# Side-Chain Edits at the Interface Between a Minibinder and Ribonuclease VapC

The target is the bacterial Ribonuclease VapC, and the binder is a 94-residue minibinder.

Target sequence: MILVDTGAWLALLDRRDASHGLCCDFFRNNREPLMTTWPVLVECVHLMFGRIGVSKTLAWLHTLESQGVGIFVMEASHFPRVIALMNQFRDLPMDLADASLVLLAEESGEGRIVSTDERDFHAYRWKNQYPFRNLLLEQP

Starting binder sequence: SLEKFSKEEKEKAKKELKKIVEEVEKLIGKKLSEKDKKEIKKLLEEYDKVKNKFFPQPPSFLLFLYNNFAENNEEYQKHLEALKKNAKEFIEEL

Computed backbone of the complex, before any changes:
Amino acid sequence: MILVDTGAWLALLDRRDASHGLCCDFFRNNREPLMTTWPVLVECVHLMFGRIGVSKTLAWLHTLESQGVGIFVMEASHFPRVIALMNQFRDLPMDLADASLVLLAEESGEGRIVSTDERDFHAYRWKNQYPFRNLLLEQP
Amino acid sequence: SLEKFSKEEKEKAKKELKKIVEEVEKLIGKKLSEKDKKEIKKLLEEYDKVKNKFFPQPPSFLLFLYNNFAENNEEYQKHLEALKKNAKEFIEEL
Repeated sequence: MILVDTGAWLALLDRRDASHGLCCDFFRNNREPLMTTWPVLVECVHLMFGRIGVSKTLAWLHTLESQGVGIFVMEASHFPRVIALMNQFRDLPMDLADASLVLLAEESGEGRIVSTDERDFHAYRWKNQYPFRNLLLEQP
Repeated sequence: SLEKFSKEEKEKAKKELKKIVEEVEKLIGKKLSEKDKKEIKKLLEEYDKVKNKFFPQPPSFLLFLYNNFAENNEEYQKHLEALKKNAKEFIEEL
């Protein structure tokens, strides 16, 4: 299973994004289940309406559903951990979308991610000790 | 999940995927006409239908990317190579 952040979705969907080519290559060749989070989707939809319009954004959401991309659902019991994460990384700052991905890594035991945010995900740790492995920026 | 499909259904799926691979191999390395580009789209649609029925995981973005972003011969050839590789791997799993 591979986690996908907001920046990776945006890069996939916007031809002008500097990482568009890398993201297309990853998604074209990926052989593993993909998972993202509802906070990530909210952020993507908010930004994409202005960038690519409503119709393409809805086509992308339909593709996520029809192709079975997993979407992590947060619960009220997650509040203490999310708040602790966002407080720990307040100077970046860590947003809710990033916190939801760290929480997903903790709940699933998966640290492999596709992200355009090398700096922030390089700094993040899940379970306070495990690094993320960014598959988008690795060389073959 | 493959357990719910008969031997006959699996063999039909293999035959369909093998046909897709054969057609893709005719197009790899070729200077692609507009007719060829329409054929690639048709092959991707057929691939998605078989893949989604038998292998709901992993997600495939091949058709989505082709419809929205394929513009030059290098990109078309990347789609053909990815389709061939993925189809061959699913044939082995059936």

Nothing here has been measured in a laboratory: the structures are computed, and so is every outcome, each called from how favorably a structure prediction model rates the interface.

## The 57–61 loop and the end of helix 4

The first mutant changes the starting design, which serves as the current lead, by a single edit, F61L, in the loop before helix 3. Summed up in a word, F61L is predicted to be worse, and by a wide margin. In the lead, the binder's Phe61 sits among the target's Trp9, Leu12, Phe27, Thr63, Leu64 and Val69. With Leu61 the model no longer places the binder with confidence, so no new contacts can be read. Leucine is also nonpolar, but it is smaller and has no aromatic ring, which probably leaves this largely greasy pocket poorly filled. The edit is dropped.

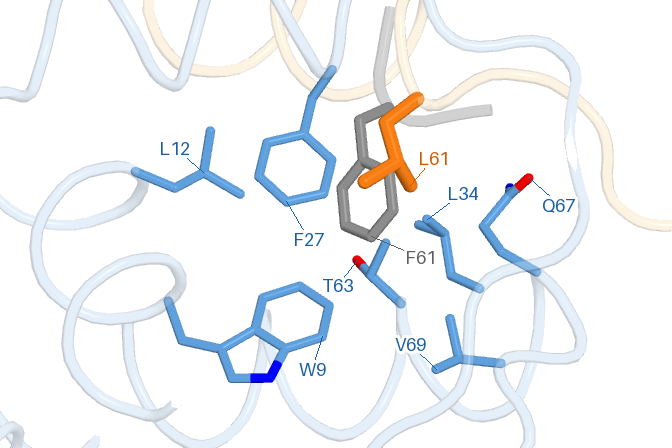
Close-up of F61L, with the old side chain in gray, the new one in orange and target residues, including Trp9, Leu12 and Phe27, in blue. Only one of the repeated predictions is pictured each time, with dashes for its possible hydrogen bonds; a bond that most other predictions lack is treated as absent in the text.

The next mutant carries F90W, near the end of helix 4. F90W, within the binding region of the binder, is predicted to favor binding to the target. Phe90 lies against the target's Arg31, and Trp90 does the same. Tryptophan's larger aromatic surface may cover the arginine better. Elsewhere, the binder's Lys85 gains a hydrogen bond to the target's Asn29, while Pro59 loses its contact with the target's Pro33. F90W is kept, and the design that carries it becomes the current lead.

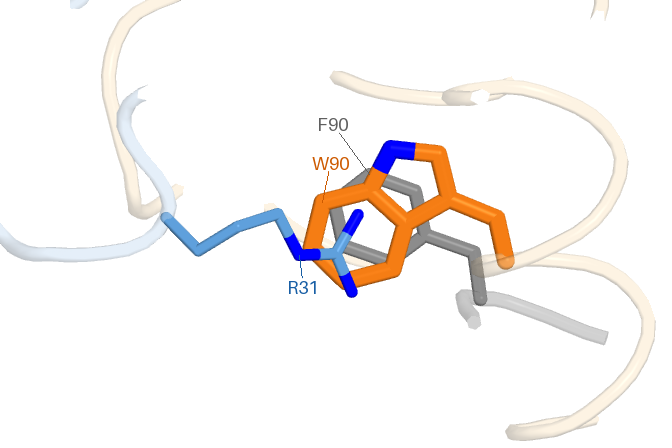
Close-up of F90W beside the target's Arg31.

S60N returns to the loop. Swap in S60N and the binder is predicted to end up binding just like the current lead. Ser60 makes a hydrogen bond to the target's Gln67 through its backbone, and Asn60 preserves it. Because the side chain does not make that bond, exchanging one small polar group for another plausibly matters little. Around it, the binder's Asn52 gains a hydrogen bond to Gln67 and Leu65 gains contact with Leu12, while the bond from Lys85 to Asn29 disappears. The lead keeps Ser60.

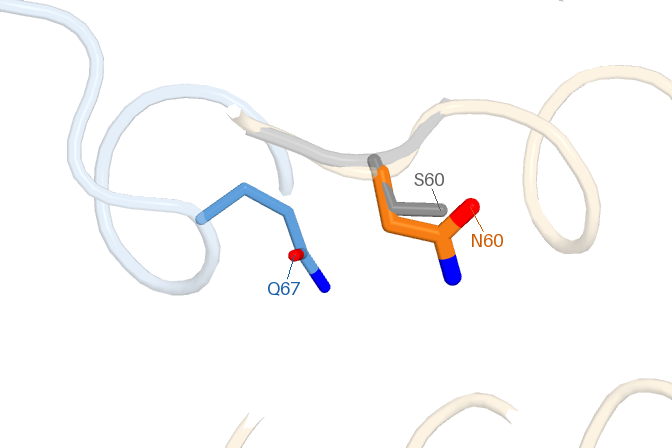
Close-up of S60N and the target's Gln67.

Two edits on helix 4 come together in the next mutant, E75L and E93V. The pair is predicted to bind the target about as well as the current lead does. Glu75 forms a salt bridge with the target's Arg15, whereas Leu75 only grazes Arg28. Glu93 has a marginal contact with Arg31, and Val93 has no lasting one. The binder also loses hydrogen bonds from Lys85 to Asn29 and from Asn86 to the backbone of Arg28. Against this, Leu65 reaches Arg28, the backbone of Asn68 bonds to Arg15, and Lys78 pairs with Asp25. These gains may offset the lost charge pairing, but the two edits cannot be judged separately. Neither is carried forward.

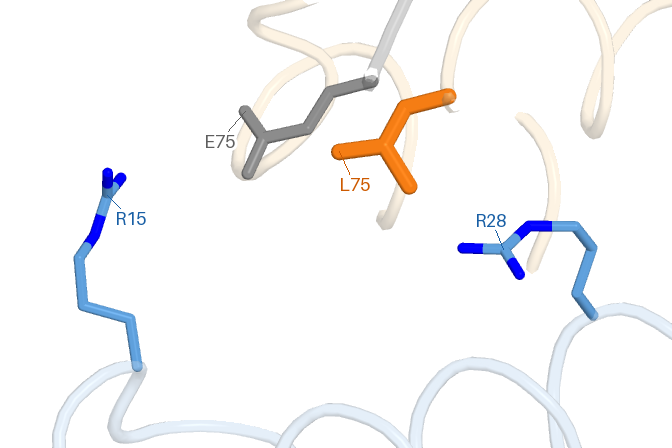
Close-up of E75L, with the target's Arg15 and Arg28.

## The loop around Pro59

P59M replaces a proline in the middle of the loop. The model estimates that P59M greatly diminishes binding. Pro59 rests on the target's Leu34, Gln67 and Val69; with Met59 the binder has no trustworthy placement. Since both side chains are nonpolar, lost greasiness is an unlikely cause. Proline's rigidity, which methionine lacks, may be what counts. Pro59 stays.

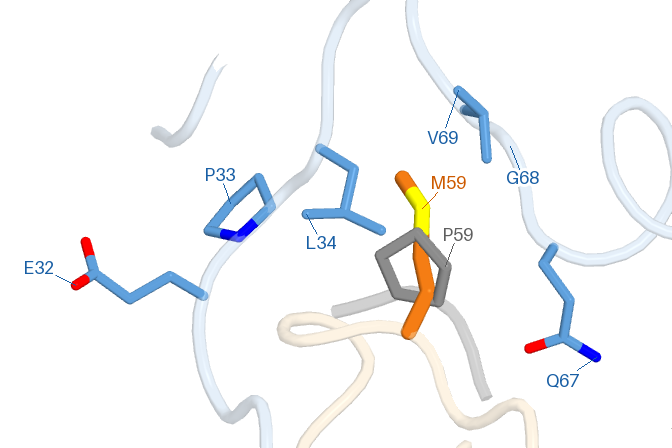
Close-up of P59M, with target residues including Pro33, Leu34, Gln67 and Val69.

The following mutant pairs P59V with a neighboring edit, Q57E. In a word, the pair is predicted to be worse, again by a wide margin. In the lead, Gln57 touches the target's Pro33 and its side chain hydrogen-bonds to the backbone of Gly68, while Pro59 makes the contacts just described. Neither replacement has a dependable position. Valine, like methionine, lacks proline's rigidity, and Glu57 brings a negative charge where a neutral side chain had been. Either change could be responsible, and this mutant cannot tell them apart. Both are set aside.

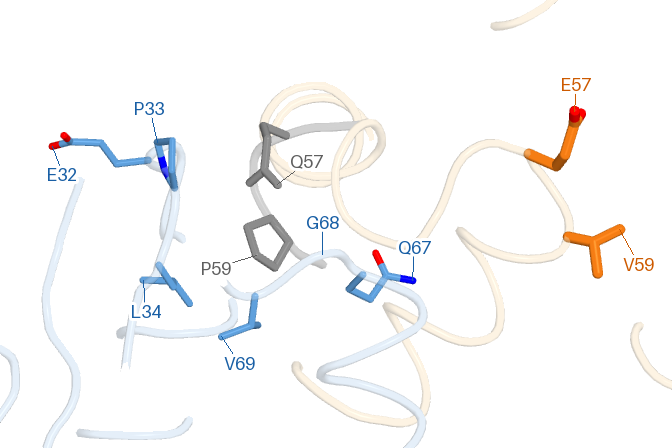
Close-up of P59V and Q57E laid onto the earlier design's pose, with target residues including Pro33, Leu34, Gln67 and Gly68.

S60F tests a large aromatic group at position 60. S60F, within the binding region of the binder, is predicted to disfavor binding to the target. The backbone hydrogen bond to Gln67 survives, Pro59 gains contact with Pro33, and Leu65 gains contact with Leu12. The bond from Lys85 to Asn29 is lost, but it is also lost in the neutral S60N mutant, so it is a poor explanation. More likely, the bulky, greasy ring is a burden here, since it makes no listed contact of its own. Ser60 remains in the lead.

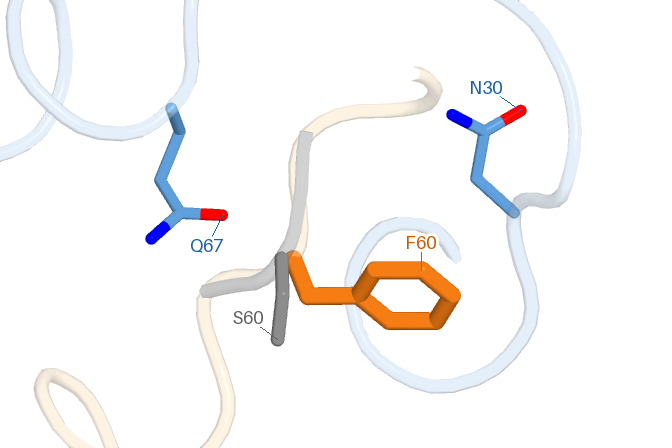
Close-up of S60F, with the target's Asn30 and Gln67.

## The faces of helices 3 and 4

F69W enlarges an aromatic residue on helix 3. Swap in F69W and the binder is predicted to end up weaker. Phe69 lies against the target's Leu13, Arg15 and His20, and its backbone hydrogen-bonds to Arg15. Trp69 keeps all of this, adds contact with Lys56, and gains a side-chain hydrogen bond to the backbone of Leu12. Nearby, Phe64 reaches Leu12, and Leu65 reaches Phe27 and Arg28. The losses are Gln57 on Pro33, Lys85 to Asn29, and Asn86 to the backbone of Arg28. Tryptophan's extra size may disturb the fit elsewhere; more local contacts do not guarantee a better prediction. Phe69 is retained.

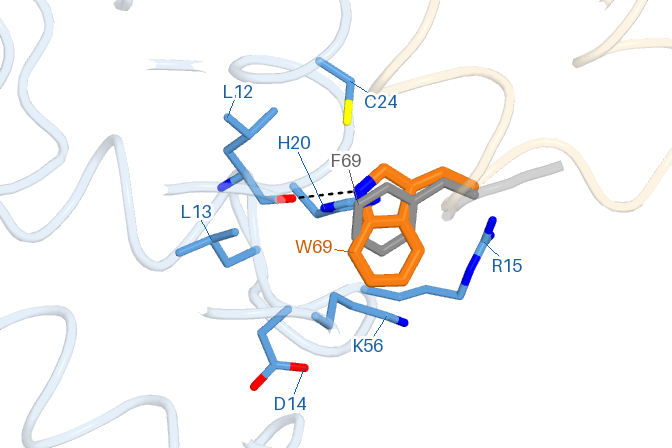
Close-up of F69W, with target residues including Leu13, Arg15, His20 and Lys56.

N68Q lengthens the neighboring side chain. The N68Q mutant is predicted to bind the target worse than the lead. Asn68 and Gln68 both lie against the target's Lys56, and both are neutral and polar. Pro59 gains contact with Pro33, Gln57 loses its own contact there, and the bond from Lys85 to Asn29 goes. These shifts do not clearly explain the result, and the lead is unchanged.

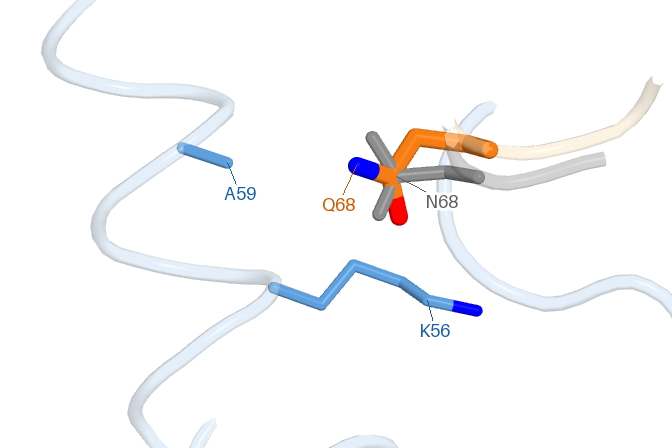
Close-up of N68Q, with the target's Lys56 and Ala59.

E89G removes a charged side chain from helix 4. The model estimates that E89G diminishes binding. Glu89 lies along the target's Arg31 and forms a salt bridge with it; Gly89 scarcely meets that residue. Losing the negative charge opposite a positive one is the likely cause. Leu65 picks up contact with Leu12, and the bond from Lys85 to Asn29 is lost. Glu89 stays.

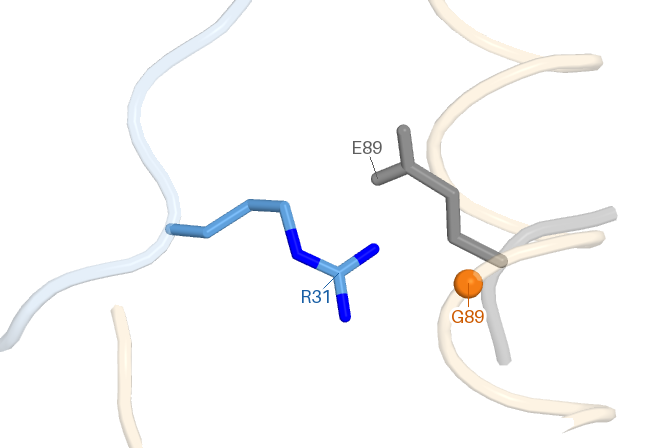
Close-up of E89G beside the target's Arg31.

The next mutant combines L65I on helix 3 with H79T on helix 4. In a word, the pair is predicted to be better. Leu65 makes only light contact with the target's Leu12, Cys24 and Arg28, while Ile65 settles firmly against all three. At position 79, histidine and threonine alike just brush Arg28. Phe64 also gains Leu12, and Lys78 gains a salt bridge with Asp25, although Lys85 loses its bond to Asn29 and Asn86 its bond to the backbone of Arg28. The contacts point toward isoleucine's shape suiting this greasy patch, but no mutant separates the two edits. Both are carried into the new lead.

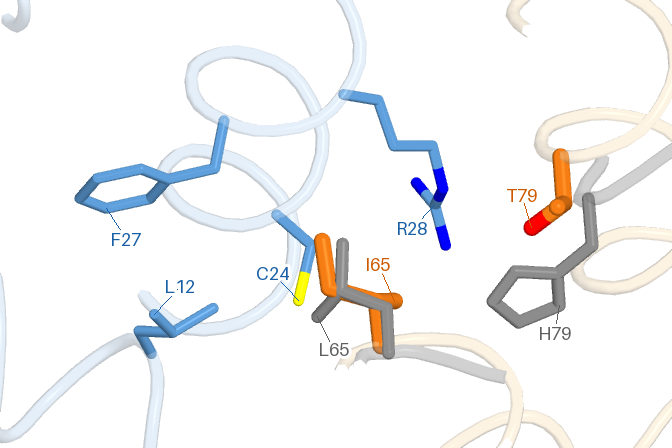
Close-up of L65I and H79T, with the target's Leu12, Cys24, Phe27 and Arg28.

## From the loop across to helix 2

P58A trims a proline at the edge of the loop. P58A, within the binding region of the binder, is predicted to favor binding to the target. Pro58 lies on the target's Arg31 and Glu32, whereas Ala58 has only faint contact with them and with Gln67. On helix 4, Asn86 now lies against Arg31 and bonds to the backbone of Arg28 in place of its earlier bond to Arg31, and Glu93 forms a salt bridge with Arg31. Gln57 loses its bond to the backbone of Gly68, and Phe64 its contact with Leu12. The smaller side chain may leave room for helix 4 to engage Arg31. P58A joins the lead.

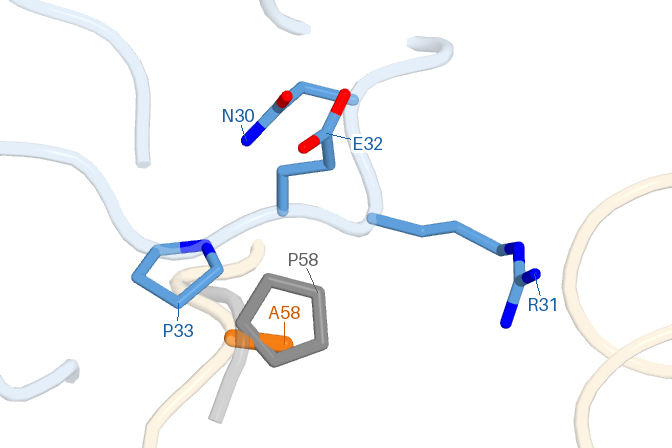
Close-up of P58A, with the target's Asn30, Arg31, Glu32 and Pro33.

N86Q lengthens a polar side chain on helix 4. Swap in N86Q and the binder is predicted to end up weaker. Asn86 hydrogen-bonds to the backbone of Arg28 and lies against Arg31. Gln86 does both and adds a bond to the backbone of Asn29, while Glu71 gains contact with Arg15. Nothing in these contacts accounts for the decline. Asn86 is kept.

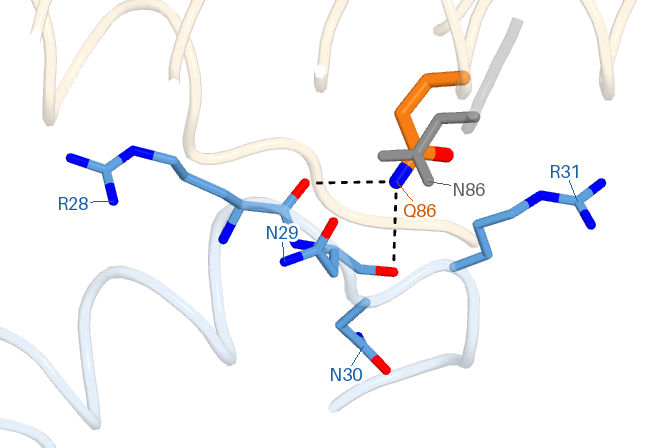
Close-up of N86Q, with the target's Arg28, Asn29, Asn30 and Arg31.

D48E exchanges one acid for another on helix 2. The D48E mutant is predicted to bind the target about the same as the lead. Asp48 hydrogen-bonds to the target's Gln67, and Glu48 keeps that bond while also lying against the residue. Asn52 gains a bond to Gln67, and Glu71 a contact with Arg15. With charge and hydrogen bond both preserved, a neutral result is unsurprising. Asp48 remains.

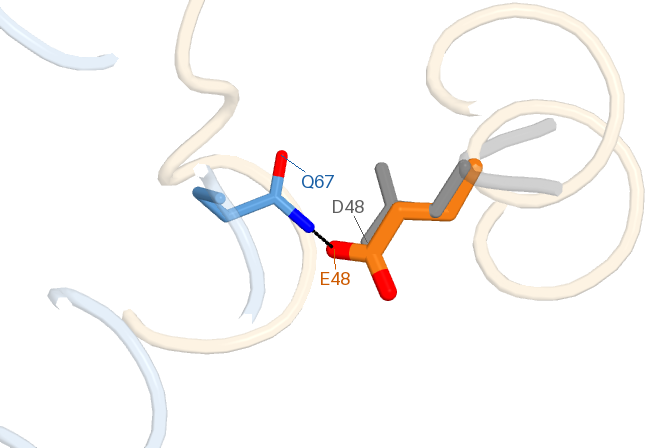
Close-up of D48E and the target's Gln67.

## Around Arg28 and Arg31

I65M revisits helix 3. The model estimates that I65M diminishes binding. In the lead, Ile65 touches the target's Leu12, Cys24, Phe27 and Arg28; Met65 keeps all but Phe27, and Lys78 loses its salt bridge with Asp25. Both side chains are nonpolar, so the longer, unbranched shape of methionine is the likelier problem. Ile65 stays.

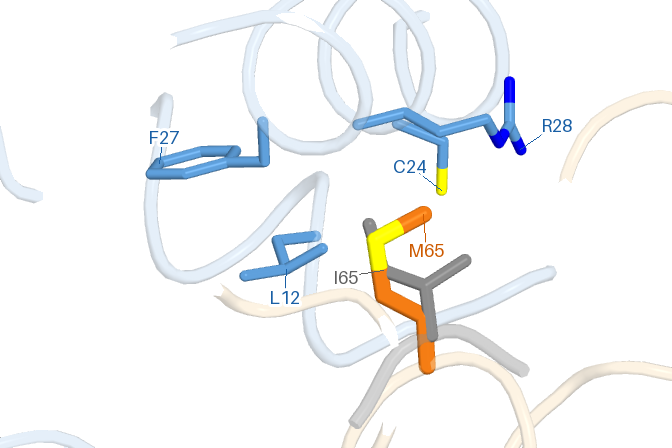
Close-up of I65M, with the target's Leu12, Cys24, Phe27 and Arg28.

E93D shortens an acid near the end of helix 4. In a word, E93D is predicted to be neutral. Glu93 and Asp93 both form a salt bridge with the target's Arg31, and the shared negative charge probably explains the similarity. The lead keeps Glu93.

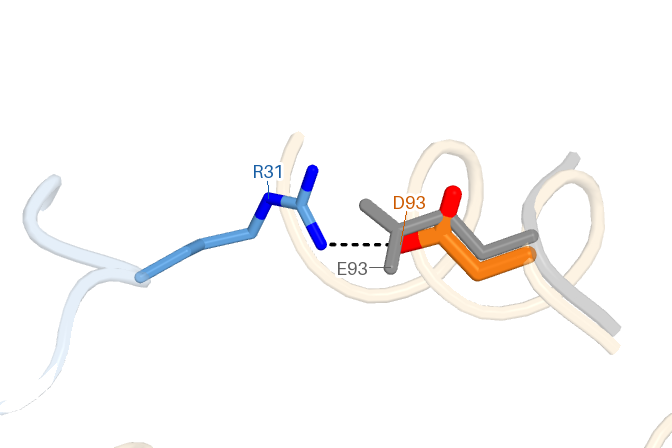
Close-up of E93D beside the target's Arg31.

Another mutant joins S60G in the loop with A82E on helix 4. Together, S60G and A82E, within the binding region of the binder, are predicted to disfavor binding strongly. Gly60 retains the backbone hydrogen bond to Gln67, and Glu82 still lies against Arg28, as Ala82 does. Phe64 gains Leu12, but Ile65 loses Phe27, Glu71 its salt bridge with Arg15, and Asn86 its contact with Arg31. These losses fit the direction of the result, yet they do not show which edit causes it. Neither is adopted.

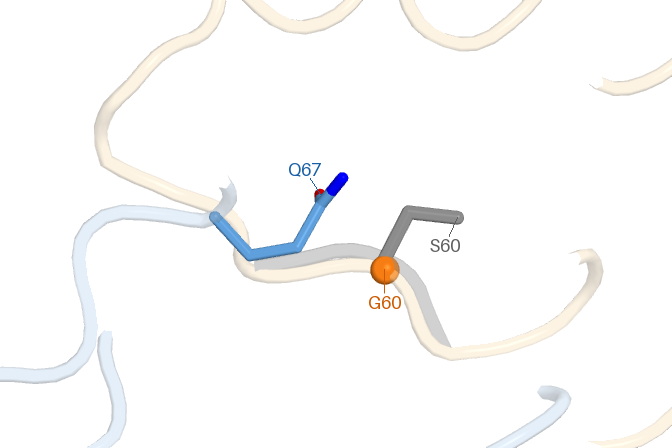
Close-up of S60G and the target's Gln67.

I65N places a polar side chain on helix 3. Swap in I65N and the binder is predicted to end up much weaker. Where Ile65 touches Leu12, Cys24, Phe27 and Arg28, Asn65 has only slight contact with the first two. Asp48 to Gln67, Pro59 on Pro33 and Lys78 to Asp25 are also lost, while Asn52 gains a bond to Gln67 and Glu71 a contact with Arg15. A polar group is probably a poor match for this mostly greasy surface. The edit is rejected.

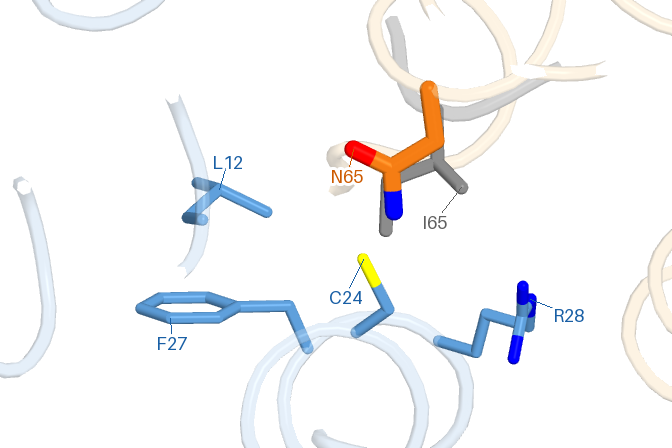
Close-up of I65N, with the target's Leu12, Cys24, Phe27 and Arg28.

## The final design

The best design overall is the lead that carries F90W, L65I, H79T and P58A. It is predicted to be far better than the starting design, with a confidently modelled interface.

Final binder sequence: SLEKFSKEEKEKAKKELKKIVEEVEKLIGKKLSEKDKKEIKKLLEEYDKVKNKFFPQAPSFLLFIYNNFAENNEEYQKTLEALKKNAKEWIEEL

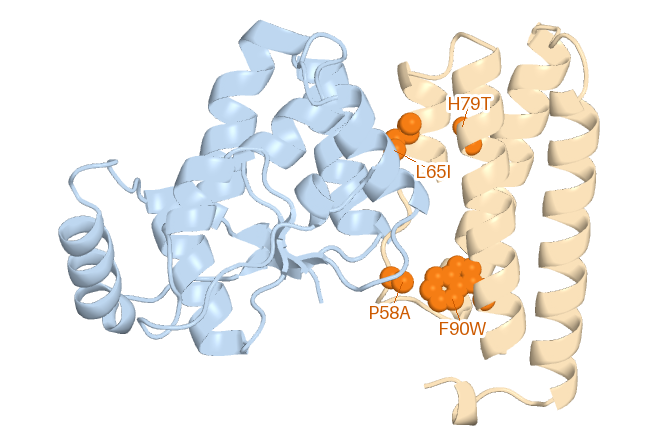
The whole final complex, with the target in pale blue, the binder in pale orange, and the side chains that differ from the start as orange spheres.

## What VapC wants from a binder

The predictions favor a greasy core flanked by acids. At position 61, phenylalanine fills the pocket around Trp9, Leu12 and Phe27, and leucine does not replace it. Position 65 favors isoleucine: methionine is worse and asparagine much worse, although the gain over leucine arrives together with H79T. Phenylalanine is preferred to tryptophan at position 69, so a larger ring is not always an improvement.

In the loop, Pro59 is best left alone. Methionine fails there, and so does valine, though only alongside Q57E. Alanine is favored over proline at position 58. Position 60 bonds through its backbone and tolerates asparagine, but not bulky phenylalanine; glycine is unresolved because it was tried only with A82E.

The target's arginines call for negative charge and broad contact. Glu89 and Trp90 both serve Arg31, and either acid suits position 93. Losing the acids at 75 and 93 together was neutral in an earlier lead, so not every salt bridge is essential. An acid at position 48 suits Gln67. Asparagine is preferred to glutamine at positions 68 and 86, for reasons the contacts leave open. What the predictions most clearly advise against is a polar side chain at 65, a smaller one at 61, and the loss of the acid at 89.